# Side-chain replacements in a nanobody directed at a 2Fe-2S domain protein

The target was a 2Fe-2S iron-sulfur cluster binding domain-containing protein from a Bdellovibrionales bacterium. Its site consisted mostly of loops, bordered by a short helix and two strand residues. The binder was a 113-residue nanobody, numbered here sequentially along its chain. All structures and binding effects came from computation, not experiment.

Target sequence: MRDKVWVGEATGEKQDCETLTAVINGEKTSIPYDGKSSVLEAFISKGVDAPYSCQSGSCMACLGKVTQGKVYMDELYILSEDNVKAGECLTCQSFPAAKEVVINYDEV

Starting nanobody: QVQLQESGGGLVQAGGSLRLSCAASGNTSSINGYGWYRQAPGKEREFVAAISKRGTFNYADSVKGRFTISRDNAKNTVYLQMNSLKPEDTAVYYCASIRQMYWGQGTQVTVSS

Folding the sequences together gives this model.
């Protein structure tokens, strides 16, 4: 089944992500993307202090807003369509799908 | 520093209602939202509901349609309206900031059959 939940820019073609950027407390940090990891795993692996708790889609601690590019999740988890319309995703369950993806943790 | 204090817990019959309150004090302007969690004896703490600073609402499937989170920004207070309560809703209910950096002490809710 192809029932991914897409969050961010509405384009018909996904792209391999090259650069993933976090905005945390007003500070931008960009990392190269490894091609496999969730957004959260990628940030943690490069020492970015991204917020999280459960890492299973069952809480809101990792919530972030996609402000450039797009991500996908395998399902909504505890989110609703209102979160998706607002560009919000659970970064522990999200995978980047555009050349450049920016996650803003301050705008949620 | 933020402090969170829950109130409104108690004993209620199945099918009944309770309203929990969470009063927030301190530097609350830095908080991006609040949530409710609960922990039953012998179980792990689980997510119940959240309201973001920007006004989005989220609920665990087990409470959807029965519980409503809301807030009064003038009072710095978050509410959890719990309707159609079931014995499996029995737990200590905790208020927390959405990033889970600040937690209340908890309030006991007991639902008798």

At the outset, binder Phe47, Asn58 and Ile98 gathered around the target's Met60, while binder Asn32 and Arg54 met the target's C-terminus. From CDR3, Arg99 and Gln100 reached the loops containing the target's Pro51, Ser53 and Ala61. Each trial made two replacements in the working design, the best nanobody up to that point, and was judged against it.

## The CDR loops around target Met60 and Asn83

Trial 1 put isoleucine in place of Thr56 and valine in place of Phe57, both in CDR2, for a predicted gain. Threonine had only grazed the target's Asn83 and Glu88, whereas isoleucine packed against Asp82 and Asn83 in the helix. Position 57 stayed at the fringe of target Ser80. The larger nonpolar side chain at 56 plausibly fitted the helix better, although its effect was not isolated. Both replacements entered the working design.

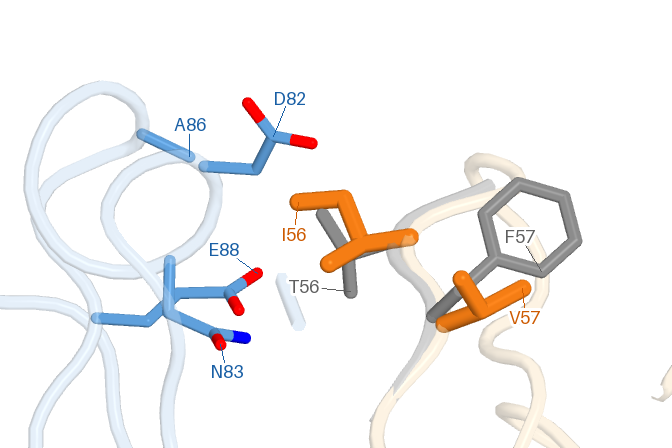
Isoleucine in place of Thr56 and valine in place of Phe57 near target Asp82, Asn83 and Glu88, with old side chains gray, new ones orange and target residues blue. Dashes in these pictures mark polar contacts in a single prediction; only those that persist from model to model count as bonds in the text.

In trial 2, leucine in place of Ile98 and glycine in place of Arg99 brought a large predicted loss. Ile98 had rested on the target's Met60. Arg99 had lain against target Pro51 and hydrogen-bonded to the backbone of Ala61, Leu63 and Tyr105. The variant could not be placed reliably, perhaps because glycine has no side chain to bridge those segments.

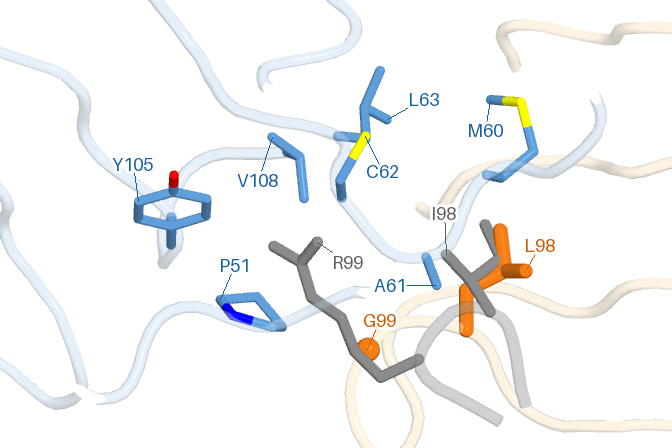
Leucine in place of Ile98 and glycine in place of Arg99, overlaid on the earlier pose near target Pro51, Met60, Ala61 and Tyr105.

Trial 3 combined phenylalanine in place of Asn32 with glutamine in place of Asn58, and the predicted loss was large. Asn32, in CDR1, had touched the target's Val108. Asn58, in CDR2, had packed on target Met60 while hydrogen-bonding to Asn83 and the Ile78 backbone. No dependable pose emerged. Glutamine's extra carbon may have misplaced the amide, though the new ring at 32 could also have contributed.

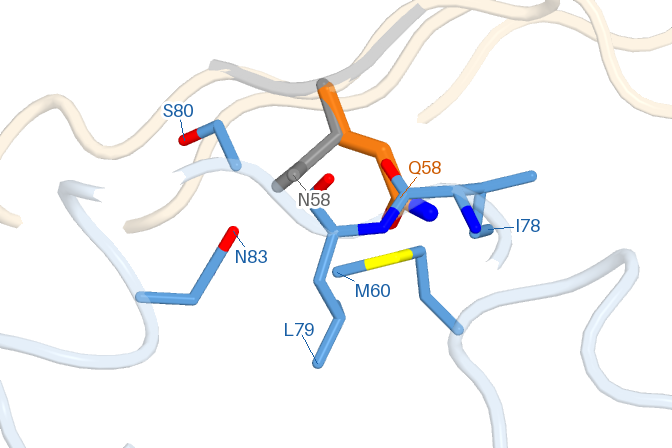
Glutamine in place of Asn58, superimposed on the earlier pose beside target Met60, Ile78 and Asn83.

With glutamate in place of Ile56 and serine in place of Ile98, trial 4 also gave a large predicted loss. The binding mode was unresolved, but glutamate would bring negative charge toward the target's Asp82 and Glu88, and serine would offer Met60 little nonpolar surface.

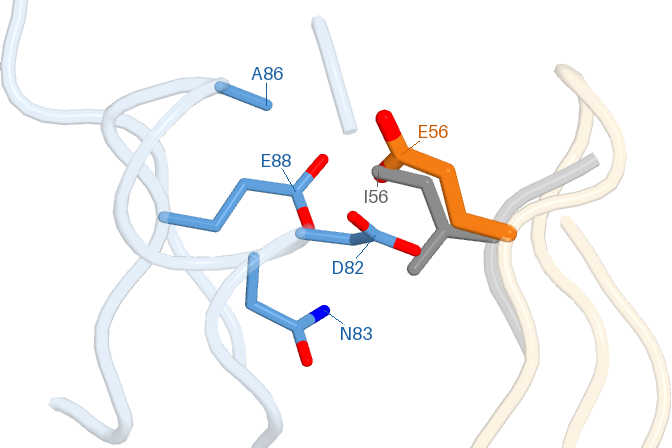
Glutamate in place of Ile56, set on the earlier pose near target Asp82, Asn83 and Glu88.

Tyrosine in place of Ile56 and arginine in place of Asn58 produced a large predicted loss in trial 5. Both original residues had contacted the target's Asn83, and their much longer successors yielded no trustworthy pose. Arginine can donate hydrogen bonds, but probably not with the geometry of a short amide.

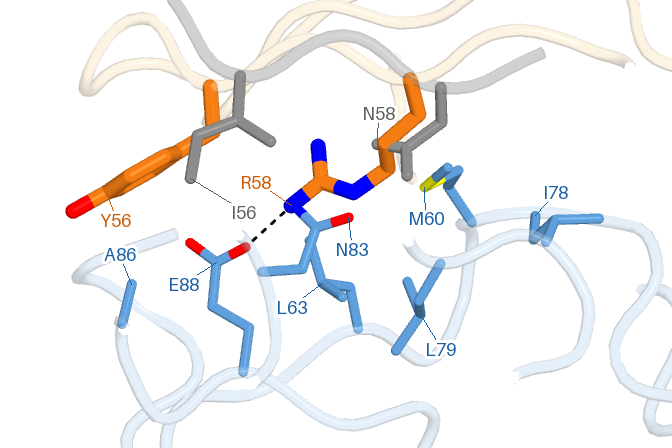
Tyrosine in place of Ile56 and arginine in place of Asn58, with target Met60, Ile78, Asn83 and Glu88.

## The C-terminal edge and the neighbouring surface

Trial 6 introduced lysine in place of Arg54 and tryptophan in place of Tyr59, both in CDR2, with essentially no predicted change. Lysine kept arginine's hydrogen bond to the target's Glu107 backbone, packed on Val108 and formed a salt bridge with Glu88. It also approached the target's Lys65, so repulsion may have offset the attraction. Either aromatic residue at 59 merely brushed target Ile78. The working design stayed as it was.

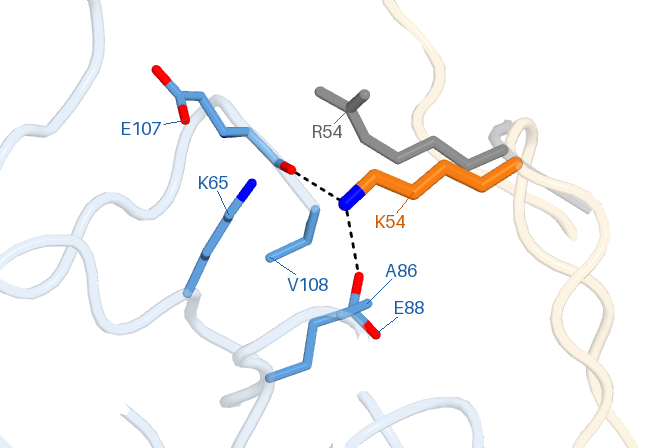
Lysine in place of Arg54 among target Lys65, Glu88, Glu107 and Val108.

In trial 7, phenylalanine in place of Asn58 and leucine in place of Ile98 led to a large predicted loss. Both positions had bordered the target's Met60, and the new complex was too uncertain to read. Leucine preserved nonpolar character, whereas phenylalanine could not reproduce the hydrogen bonds to target Ile78 and Asn83, making it the likelier cause.

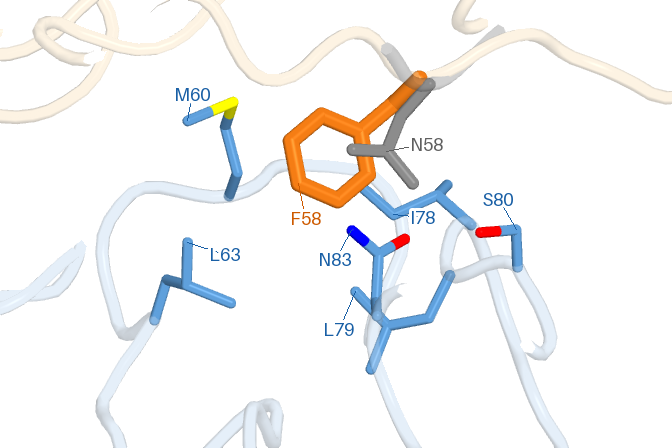
Phenylalanine in place of Asn58 beside target Met60, Ile78 and Asn83.

Trial 8 paired leucine in place of Asn32 with leucine in place of Ile98 and returned a predicted gain. The partners were unchanged: position 32 packed on the target's Val108 and position 98 on Met60. Leucine may suit a valine neighbour better than a polar amide does, but the contacts did not reveal which replacement helped. Both were carried forward. That Leu98 was accommodated here also pointed toward Gly99 and Phe58 as the sources of the losses in trials 2 and 7.

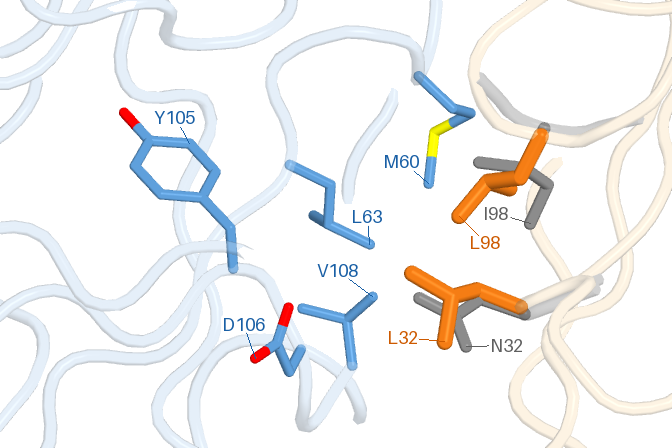
Leucines in place of Asn32 and Ile98, with target Met60 and Val108.

For trial 9, asparagine in place of Ile56 and asparagine in place of Gln100 meant a large predicted loss. Asn56 gave up the packing on the target's Asp82 and Asn83 and only skimmed Asn83 and Glu88. Gln100 had hydrogen-bonded to target Ser53 and packed on Ala61, but the shorter Asn100 simply rested against Ser53. Insufficient reach at 100 and poorer packing at 56 may both have mattered.

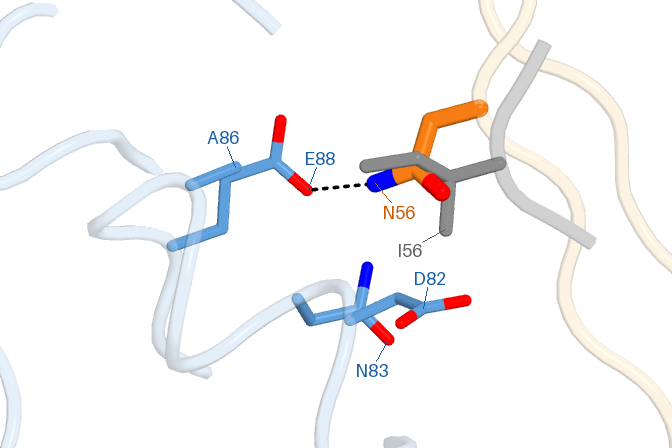
Asparagine in place of Ile56 near target Asp82, Asn83 and Glu88.

Trial 10, with serine in place of Ala50 and leucine in place of Ile56, showed a large predicted loss. Position 50, in CDR2, made only marginal contact with the target's Met60 before and after. Leu56 still packed on target Asp82 but no longer on Asn83. Isoleucine's branching may matter, or a hydroxyl may be unwelcome near methionine, but such small contact changes did not explain the size of the loss.

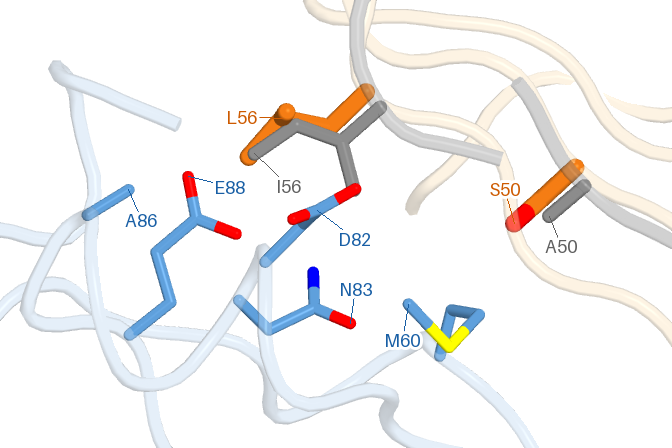
Serine in place of Ala50 and leucine in place of Ile56, with target Met60, Asp82 and Asn83.

Trial 11 placed lysine in place of Arg54 and lysine in place of Tyr59, leaving predicted binding about level. Like arginine, Lys54 bonded to the target's Glu107 backbone and packed on Val108, and it again gained Glu88 as a partner at the price of approaching Lys65. Lys59 scarcely reached target Ile78, while binder Ile56 lost its packing on Asn83. Position 59 thus appeared tolerant of quite different chemistry, but neither replacement was kept.

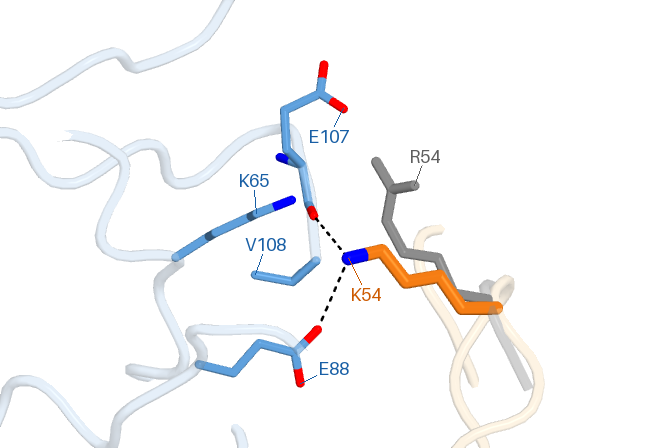
Lysine in place of Arg54, shown with target Lys65, Glu88, Glu107 and Val108.

## The Ala61 loop and the CDR2 face

In trial 12, isoleucine in place of Arg99 and isoleucine in place of Gln100 resulted in a large predicted loss. No credible pose was found. These nonpolar side chains could supply neither arginine's hydrogen bonds to the target backbone nor glutamine's to target Ser53, which suggested that this region needed polar groups on long side chains.

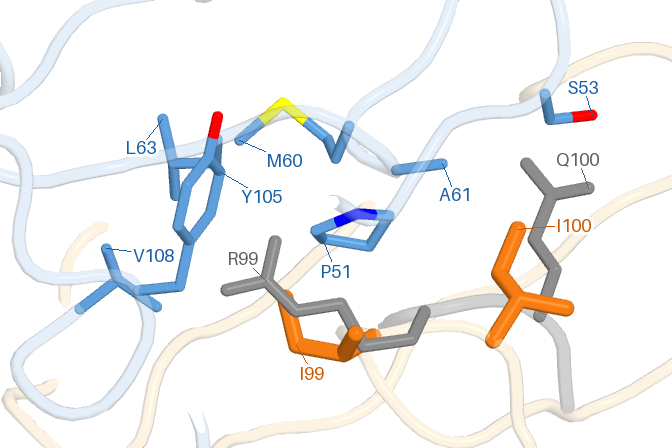
Isoleucines in place of Arg99 and Gln100, with target Pro51, Ser53, Ala61, Leu63 and Tyr105.

Isoleucine in place of Asn58 and phenylalanine in place of Arg99 gave trial 13 a large predicted loss, with the nanobody's placement left uncertain. The pair removed the groups that had bonded to target Ile78 and Asn83 on one side and Ala61, Leu63 and Tyr105 on the other. Nonpolar bulk was apparently no substitute.

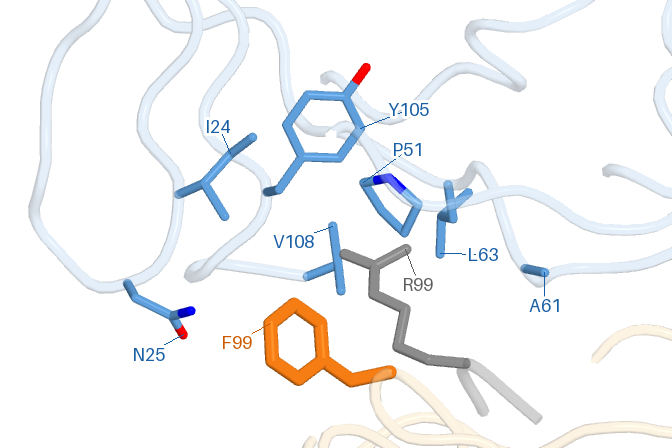
Phenylalanine in place of Arg99, laid over the earlier pose near target Pro51, Ala61, Leu63 and Tyr105.

Trial 14 used threonine in place of Ile56 and tyrosine in place of Asn58, and the outcome was a predicted loss. Thr56 again made only glancing contact with the target's helix. Tyr58 packed on target Met60, Leu63, Leu79, Asn83 and Glu88 and hydrogen-bonded to Glu88, while binder Tyr37 gained a bond to the Met60 backbone. Asparagine's bonds to Ile78 and Asn83, however, were gone. A large residue could therefore fit at 58, its hydroxyl perhaps compensating in part, but the broader contact did not make up for everything the pair gave away.

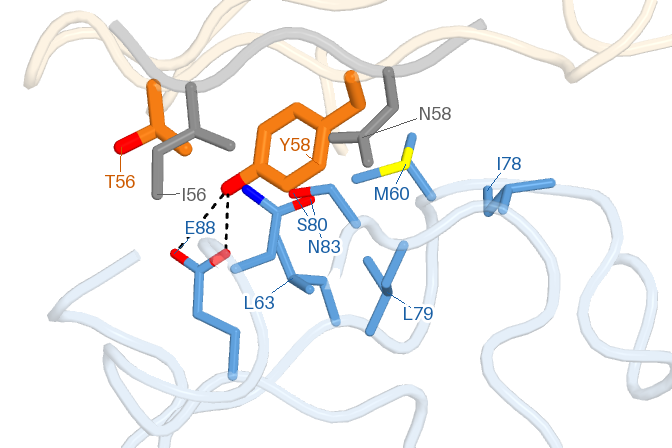
Threonine in place of Ile56 and tyrosine in place of Asn58, with target Met60, Leu63, Leu79, Asn83 and Glu88.

A trial with threonine in place of Ile56 and tryptophan in place of Gln100, trial 15, incurred a large predicted loss. Its pose was unreliable. Since Thr56 had been compatible with a defined complex before, suspicion fell mainly on tryptophan, whose rigid ring may not fit where glutamine met the target's Ser53 and Ala61.

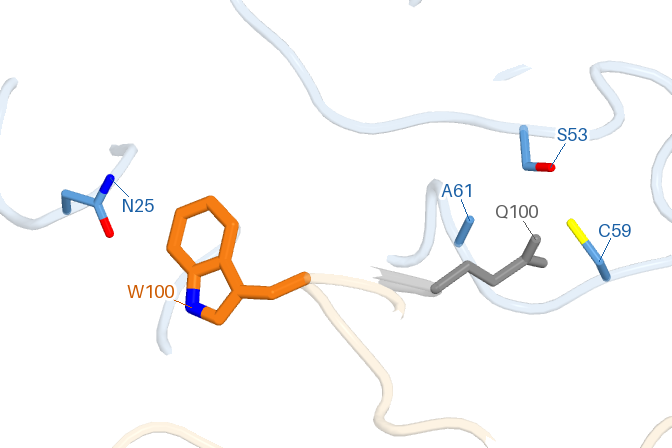
Tryptophan in place of Gln100, positioned on the earlier pose near target Ser53, Cys59 and Ala61.

Trial 16 set asparagine in place of Ala50 and tyrosine in place of Ile56, at a large predicted loss. No convincing complex was obtained. Asparagine might crowd the target's Met60, which alanine had only grazed, and tyrosine might be unable to copy isoleucine's fit against Asp82 and Asn83.

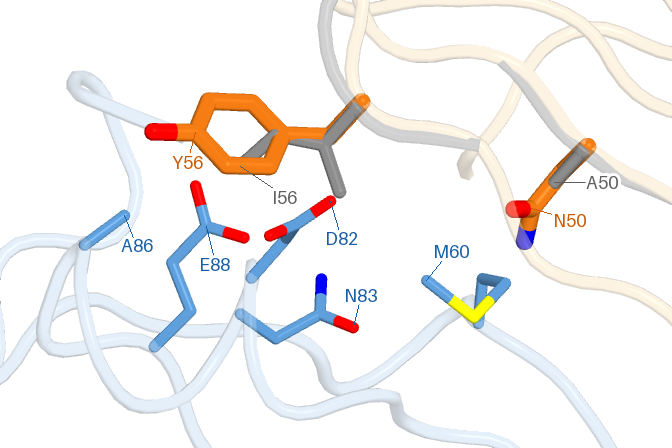
Asparagine in place of Ala50 and tyrosine in place of Ile56, overlaid on the earlier pose near target Met60, Asp82 and Asn83.

## The interface as a whole

The best design overall came from trial 8 and carried Leu32, Ile56, Val57 and Leu98. It showed a large predicted gain over the starting nanobody, with a confidently modelled interface.

Final nanobody: QVQLQESGGGLVQAGGSLRLSCAASGNTSSILGYGWYRQAPGKEREFVAAISKRGIVNYADSVKGRFTISRDNAKNTVYLQMNSLKPEDTAVYYCASLRQMYWGQGTQVTVSS

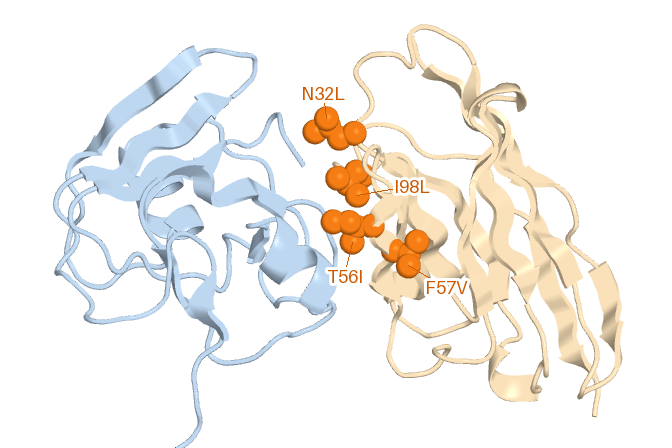
The final complex, with the target pale blue, the nanobody pale orange and side chains that differ from the start as orange spheres.

Because replacements came in pairs, preferences at single positions remained inferences. The predictions favored keeping the binder's hydrogen-bonding residues: Arg99 for the target backbone at Ala61, Leu63 and Tyr105, Asn58 for Ile78 and Asn83, and Gln100 for Ser53. Around these they favored medium-sized nonpolar side chains, with Leu32 against target Val108, Ile56 against the helix, and Leu98 alongside the untested Phe47 on Met60. Arginine or lysine served at 54, facing target Glu107, and position 59 was permissive.

The changes to avoid were those that accompanied predicted losses: altering the length or polarity of residues 58, 99 or 100, introducing a polar residue at 50 or 98, and exchanging Ile56, even for leucine. On this target, the predictions favored well-placed hydrogen bonds with close nonpolar packing beside them over added bulk.